Q: The target is a transmembrane protein from Pirellulaceae, possibly just one domain of it: MIPNDYEPLLLNFHDVRLVDGASVIGDDGGGRLELDGDRIFSRDPAGQLPTRFVNSSLQQLRSCIDAHRGYADTVRDDDEGAAATVFADAIRGIDAECFADPENWWAVVVEQTRDGLL

The starting minibinder is: SLLKKLKKLFKIFLEVARKIIRELRKNLDDEEFKEEKREILREIRSAHKDFKKLIKKVEEEEAKQ

Computed backbone of the complex, before any changes:
Amino acid sequence: MIPNDYEPLLLNFHDVRLVDGASVIGDDGGGRLELDGDRIFSRDPAGQLPTRFVNSSLQQLRSCIDAHRGYADTVRDDDEGAAATVFADAIRGIDAECFADPENWWAVVVEQTRDGLL
Amino acid sequence: SLLKKLKKLFKIFLEVARKIIRELRKNLDDEEFKEEKREILREIRSAHKDFKKLIKKVEEEEAKQ
Repeated sequence: MIPNDYEPLLLNFHDVRLVDGASVIGDDGGGRLELDGDRIFSRDPAGQLPTRFVNSSLQQLRSCIDAHRGYADTVRDDDEGAAATVFADAIRGIDAECFADPENWWAVVVEQTRDGLL
Repeated sequence: SLLKKLKKLFKIFLEVARKIIRELRKNLDDEEFKEEKREILREIRSAHKDFKKLIKKVEEEEAKQ
């Protein structure tokens, strides 16, 4: 099922809409979230941000959001690196395709988390 | 809306910041520029904090309307 909104990552969801041939389920603040079969992508029609693979399925997307919620609830300023590694390991366990390319959506979130920007 | 535009600008900022940090890390072992790199990183993190505060402030203002 389509996830609930998740403000910490600027994720907004709605029921599937067909927009110019794309199946749109929400946005991530910068682009729209599109279904292509079971797979989810973030795409910016304006071209200011790159297209990124998000997850292999909606269920994996929900699970990855839950993993970030767990990380965000427990992270402390003095252990951000260790917490980010635990978070990355959780994402990899849920959907290994997230790290097939360091430019994939969750791989970028993990990198930004390690940089102290999320 | 202003909030939507601000959120998009924030995502663009995050992307630019990520690329800058990657470049800084490539040269992190250069002791002569170590303090300059630390200052740039501090400024990026400060801007990030200010951006998040601004988004939160705008969210609160739109909620009152």

A: All structures and effects on binding here come from prediction, so they are informed guesses and not measurements.

Q: What does Glu59→Lys do to the binder?

A: It is predicted to boost binding. Glu59, on the second helix, has no steady contact, while lysine just reaches the target's Glu7. Putting a positive charge near that acid plausibly helps, though the contact is faint. Binder Lys8 also gains packing against target Leu49. This mutant becomes the template.

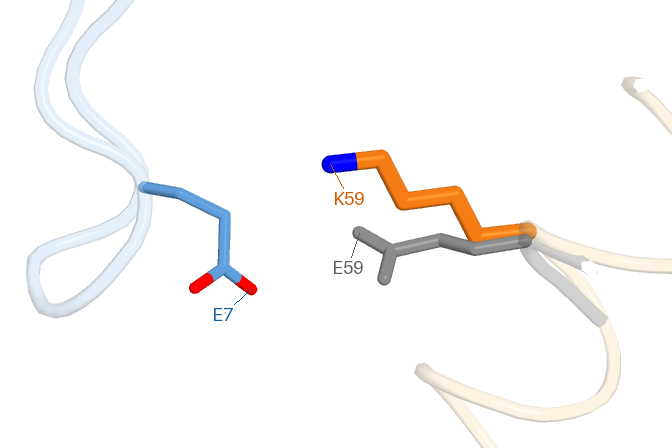
Glu59→Lys near target Glu7, with the old side chain gray, the new one orange and target residues blue. Each close-up shows one of several predicted models, with close polar atoms joined by dashes; some don't hold up in repeat predictions, and the text doesn't count them.

Q: What about Lys8→Ser + His48→Ile?

A: Predicted binding is essentially unchanged, so the template stays. On the first helix, Lys8 forms a salt bridge with target Asp44, hydrogen-bonds to Gln48 and packs against Gly30 and Leu49. Serine keeps only the backbone bond to target Gly29. On the second helix, Ile48 loses histidine's hydrogen bond to target Leu117 but still packs there, now joined by binder Ile21, which may offset the losses.

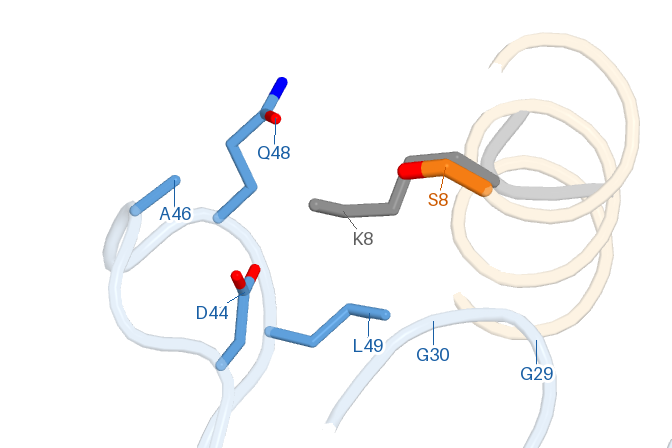
Lys8→Ser beside target Gly29, Asp44, Gln48 and Leu49.

Q: And Lys8→Ser + Lys59→Tyr?

A: This scores far below the template. Ser8 now only grazes target Gly29, and Tyr59 loses touch with target Glu7. Since serine was tolerated in the previous pairing, the cause may be the lost charge at 59, or weakening both sites at once.

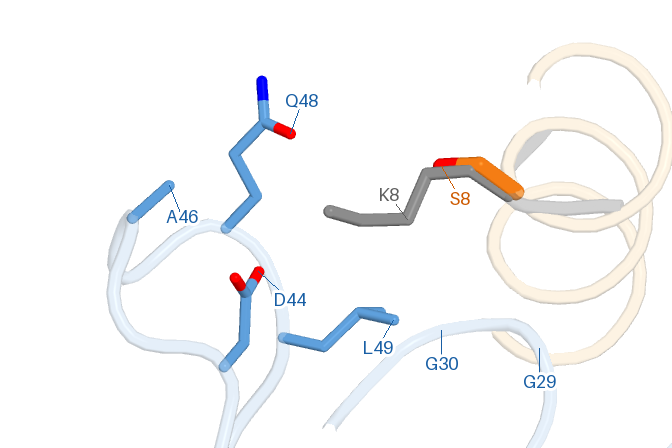
Lys8→Ser with target Gly29, Gly30, Asp44 and Leu49.

Q: How does Leu14→Ile + Glu15→Lys + Arg25→Gly + His48→Glu fare?

A: It is predicted to diminish binding sharply, and the binder has no reliable placement. In the template, Leu14 and His48 lie against target Leu117, while Glu15 and Arg25 form salt bridges with target Arg52 and Asp115. Reversing one bridging charge and deleting another could be costly, but no single mutation can be blamed.

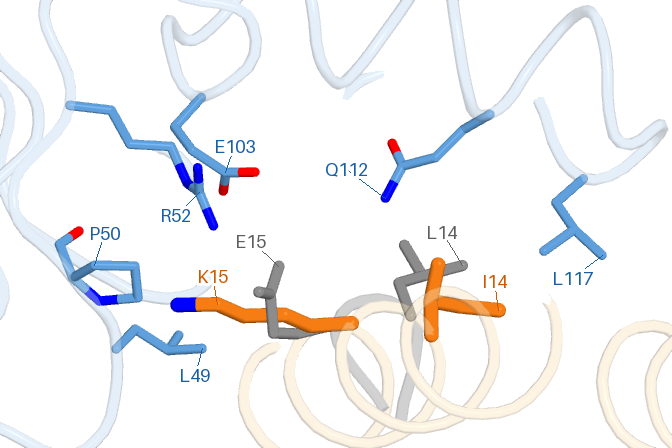
Glu15→Lys and Leu14→Ile laid onto the template's pose, near target Arg52, Glu103 and Leu117.

Q: What happens with His48→Ala + Lys52→Arg?

A: Predicted binding is improved, making this the template. Ala48 gives up a hydrogen bond but still packs against target Leu117, and binder Arg52 reaches target Leu118, where lysine made no steady contact. Binder Phe10, Leu14 and Ile21 gain packing on target Leu118, Gln112 and Leu117, respectively. Together the mutations seem to seat the target's hydrophobic tail more snugly between the helices.

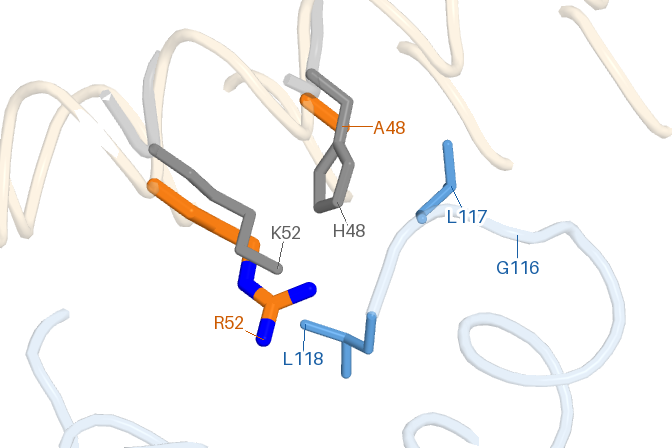
His48→Ala and Lys52→Arg beside target Gly116, Leu117 and Leu118.

Q: Does Lys4→Arg matter?

A: Predicted binding is about the same. Near the start of the first helix, either positive side chain only brushes target Gly29. Lys4 stays.

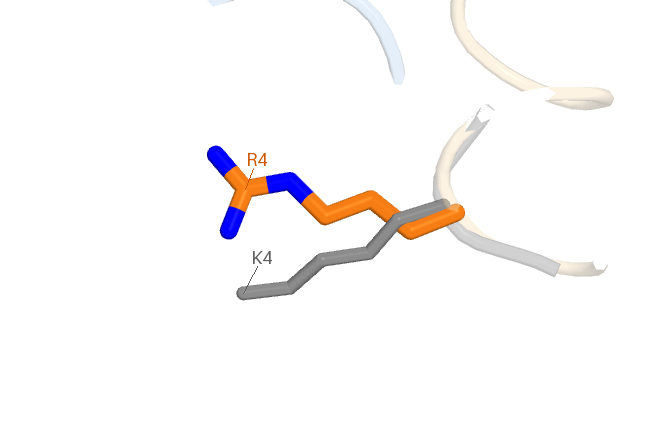
Lys4→Arg, with no target residue close enough to draw.

Q: What about Lys8→Tyr + Lys59→Arg?

A: It scores level with the template, which stays. Tyr8 replaces the salt bridge to target Asp44 with a hydrogen bond and packing, and still lies against Gly30, Gln48 and Leu49, though two other hydrogen bonds go. Arg59 forms a salt bridge with target Glu7. Gains and losses may simply balance.

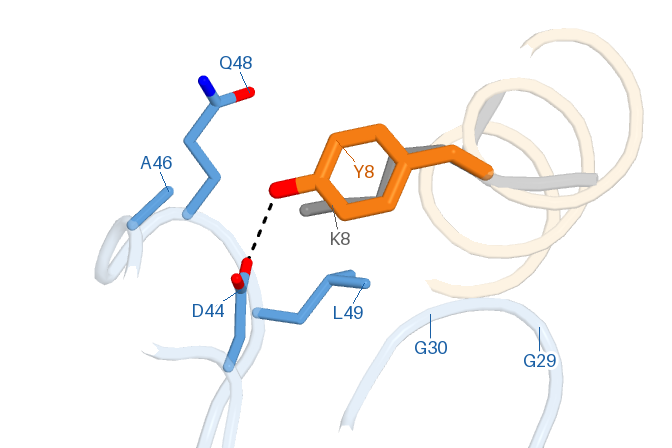
Lys8→Tyr among target Gly30, Asp44, Gln48 and Leu49.

Q: And Ile55→Val?

A: Predicted binding is effectively unchanged. Ile55, on the second helix, has no steady target contact, and valine merely skims target Leu10. Binder Lys11 also gains packing on that leucine, to no clear benefit, so Ile55 remains.

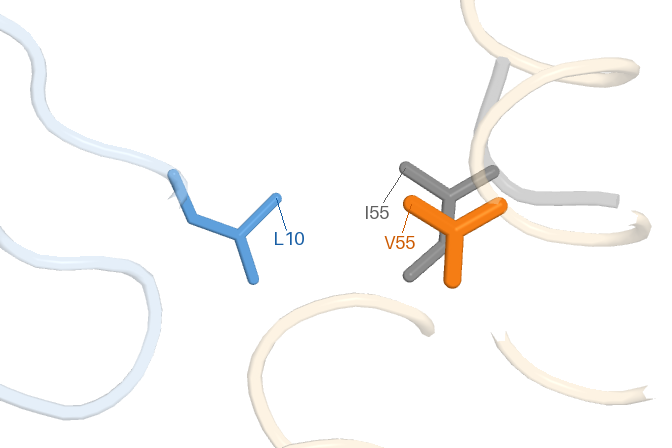
Ile55→Val near target Leu10.

Q: What comes of Ile21→Val + Lys56→Leu?

A: The pair is expected neither to help nor to hurt, and is not kept. The shorter Val21 still packs against target Asp115 but no longer against Leu117. Leu56 makes a glancing contact with target Glu7, where lysine had none. Neither difference appears to count for much.

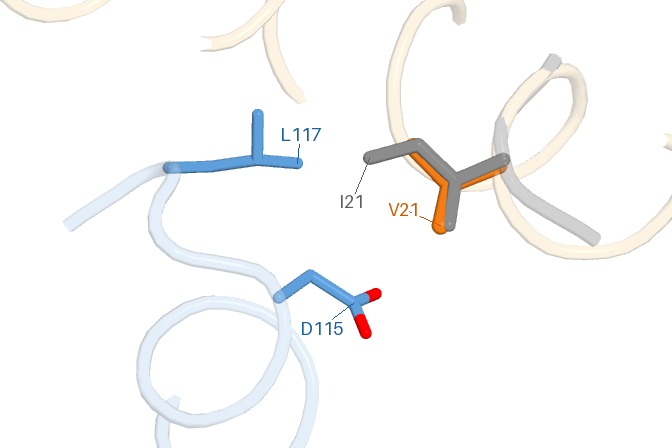
Ile21→Val beside target Asp115 and Leu117.

Q: How about Ile12→Lys + Ala17→Ser + Ala48→Leu + Ile55→Val?

A: This is expected to hurt. Lys12 keeps isoleucine's packing on target Gln48 and Leu49 and adds a hydrogen bond to Gln48, but binder Lys8 loses its own bond there and some packing. Polar Ser17 has less contact with target Leu117 than alanine did, while Leu48 still packs on it. Binder Lys11 gains contacts with target Leu10 and Asp28. Val55 was neutral alone, so suspicion falls on the other three mutations.

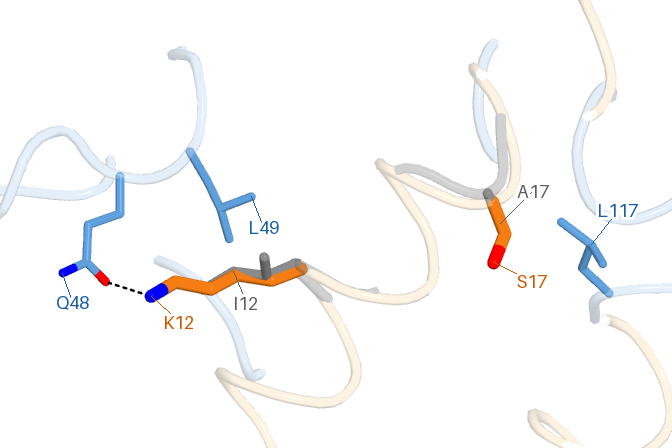
Ile12→Lys and Ala17→Ser with target Gln48, Leu49 and Leu117.

Q: What does Phe10→Leu + Arg22→Thr do?

A: Predicted binding is reduced. The binder's Phe10 ring packs on target Leu10 and Leu118, whereas the smaller leucine only grazes target Leu10. Thr22 trades salt bridges with target Glu103 and Glu111 for a hydrogen bond to Glu111. Binder Glu15 also ends up near target Glu103, an unfavorable pairing of charges. Either mutation could be responsible.

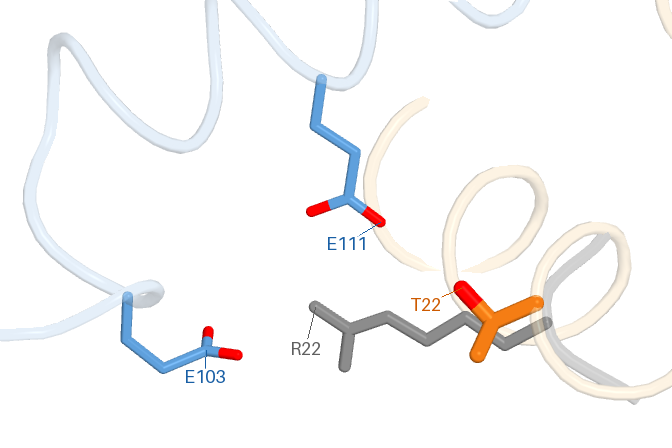
Arg22→Thr near target Glu103 and Glu111.

Q: And Ile21→Val + Ile44→Val?

A: It scores about even with the template and is set aside. Val21 again holds target Asp115 and lets go of Leu117. At binder position 44, both side chains sit at the fringe of target Leu117. Trimming a carbon from each appears tolerable.

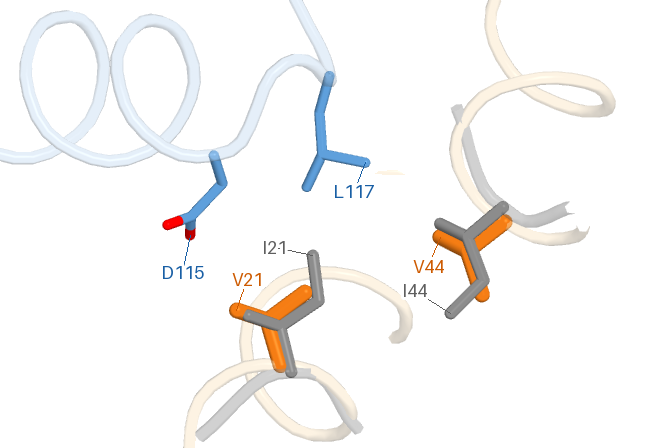
Ile21→Val and Ile44→Val around target Asp115 and Leu117.

Q: What about Ile21→Gln + Arg25→Leu + Ile44→Val + Ile55→Phe?

A: This mutant is predicted to diminish binding. Gln21 loses the packing on target Asp115 and Leu117, and Leu25 cannot form arginine's salt bridge with Asp115. Val44 packs on target Leu117 and Phe55 brushes target Leu10, apparently too little to compensate. The loosened hold on Asp115 is a plausible cause.

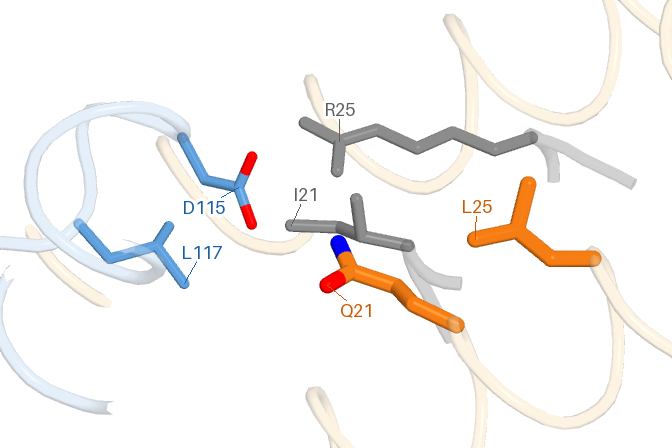
Ile21→Gln and Arg25→Leu beside target Asp115 and Leu117.

Q: How does Phe10→Met + Leu14→Lys + Arg25→Leu + Arg52→Gln compare?

A: It scores below the template. Met10 and Gln52 both give up packing on target Leu118, and the salt bridge from position 25 to target Asp115 is gone again. Lys14 hydrogen-bonds to the backbone of target Leu117 but loses Gln112 and brings a charge to a hydrophobic spot. The combined losses around the target's tail probably outweigh that bond.

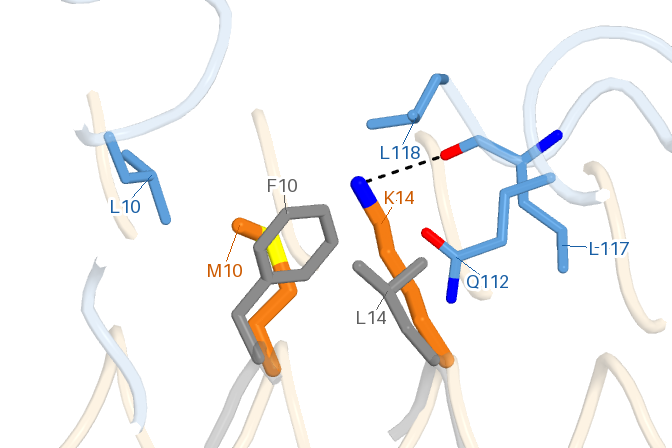
Leu14→Lys and Phe10→Met with target Leu10, Gln112, Leu117 and Leu118.

Q: What happens with Lys8→Tyr + Arg22→His + Arg25→Lys + Arg45→Gln?

A: It is expected to help, and it becomes the template. Tyr8 lies against target Gly30, Gln48 and Leu49 and hydrogen-bonds to Asp44, while binder Lys11 gains packing on Leu49. His22 exchanges two salt bridges for a hydrogen bond to target Glu111. Lys25 keeps the bridge to target Asp115, and Gln45 keeps arginine's contacts with the Asp115 backbone and Gly116. Tyr8 brought no gain in its earlier pairing, and the contacts do not clearly explain this one.

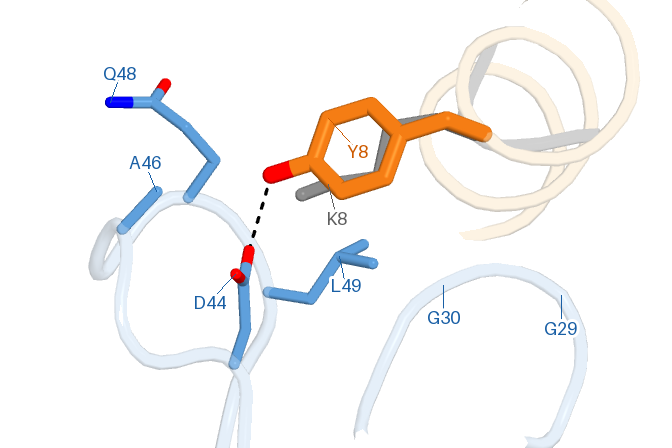
Lys8→Tyr beside target Gly29, Asp44, Gln48 and Leu49.

Q: And Leu14→Glu + Arg18→Glu + Ala48→Lys + Lys59→Glu?

A: Predicted binding is greatly reduced, with no dependable binding position. In the template, Arg18 forms salt bridges with target Glu103 and Glu111, hydrogen-bonds to the Pro102 backbone and packs on Val108. Lys59 by now bridges to target Glu7. Glutamates would likely repel those acids, while Glu14 and Lys48 put charges against target Leu117. Their separate effects are unknown.

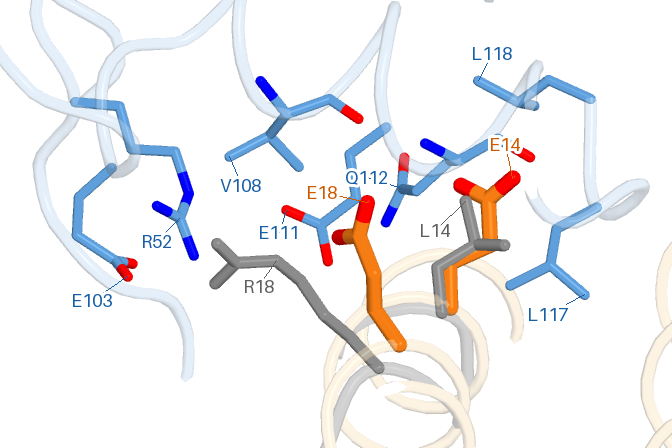
Arg18→Glu and Leu14→Glu laid onto the template's pose, near target Glu103, Glu111 and Leu117.

Q: What about Tyr8→Lys + Phe10→Tyr + Lys11→Arg + Arg52→Gln?

A: This is expected to hurt. Lys8 recovers its salt bridge with target Asp44. Arg11 hydrogen-bonds to the backbone of target Leu9 and Asp28 but loses packing on Gly29 and Leu49. Tyr10 and Gln52 both lose target Leu118. Leaving that leucine uncovered may matter more than the added polar contacts.

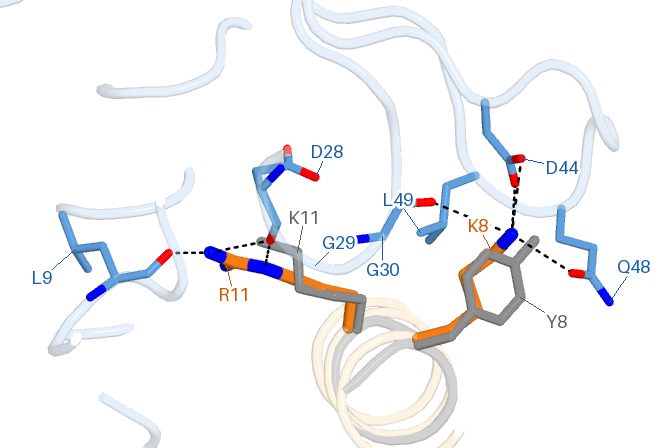
Tyr8→Lys and Lys11→Arg with target Leu9, Asp28, Asp44 and Leu49.

Q: Does Lys59→Arg alone make a difference?

A: Predicted binding is much the same. Both residues pack against target Glu7 and form a salt bridge with it, suggesting that either positive side chain serves. Lys59 stays.

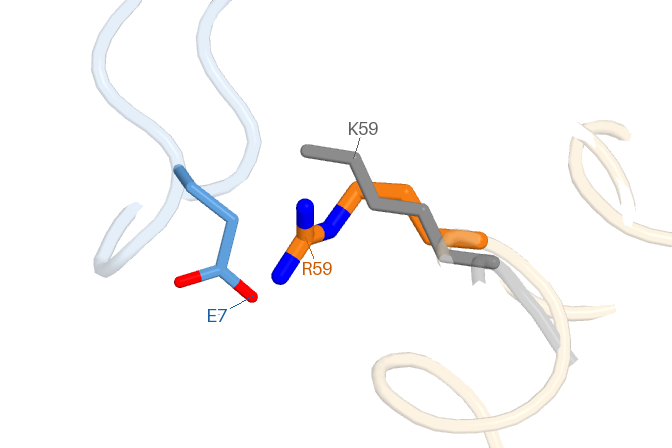
Lys59→Arg beside target Glu7.

Q: How does Lys19→Glu + His22→Arg + Gln45→Tyr + Arg52→Lys fare?

A: It scores below the template. Position 19 has no steady contact either way, and Arg22 regains its bridges to target Glu103 and Glu111. However, Tyr45 loses the hydrogen bond to target Asp115 and the packing on Gly116. Lys52 keeps a bond to the backbone of target Leu117 but loses Leu118. A looser grip on the tail is again a reasonable inference.

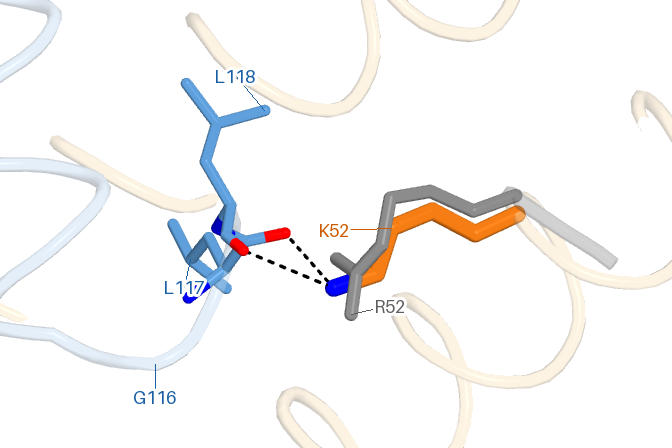
Arg52→Lys near target Gly116, Leu117 and Leu118.

Q: Which design is best overall?

A: The current template, carrying Lys8→Tyr + Arg22→His + Arg25→Lys + Arg45→Gln + His48→Ala + Lys52→Arg + Glu59→Lys. It scores far above the starting design, and its interface is predicted with confidence.

Its sequence is: SLLKKLKYLFKIFLEVARKIIHELKKNLDDEEFKEEKREILREIQSAAKDFRKLIKKVKEEEAKQ

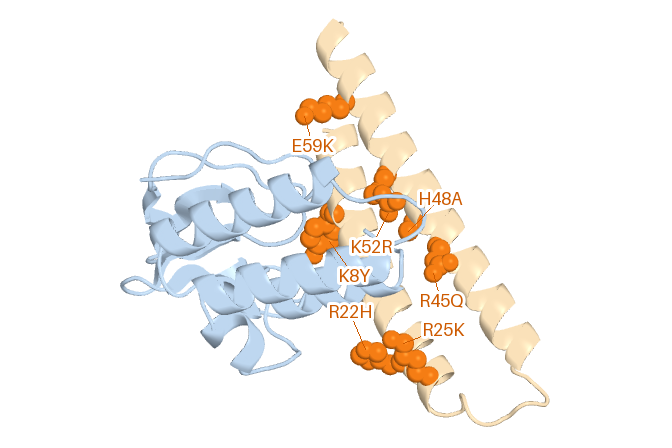
The final complex, with the target pale blue, the binder pale orange and side chains that differ from the start as orange spheres.

Q: What does this target want from a binder?

A: The predictions favor enclosing the target's Leu117 and Leu118 with hydrophobic side chains, here binder Phe10, Leu14, Ile21 and Ala48, together with the long reach of binder Arg52. Position 45 suits a hydrogen-bond donor, such as glutamine or arginine, for the backbone of target Asp115.

Around that patch, they favor matched charges: binder Arg18 for target Glu103 and Glu111, Glu15 for target Arg52, and lysine or arginine at 25 and 59 for target Asp115 and Glu7. Tyrosine or lysine at 8, with Lys11 and Ile12, covers the target loops around Gly29 and Leu49. Conservative changes at binder positions 4, 44 and 55 appear tolerated.

Avoid reversing the paired charges, putting charged side chains against target Leu117 or uncovering target Leu118. These warnings come from mutants with several mutations, so each is an inference about predicted binding.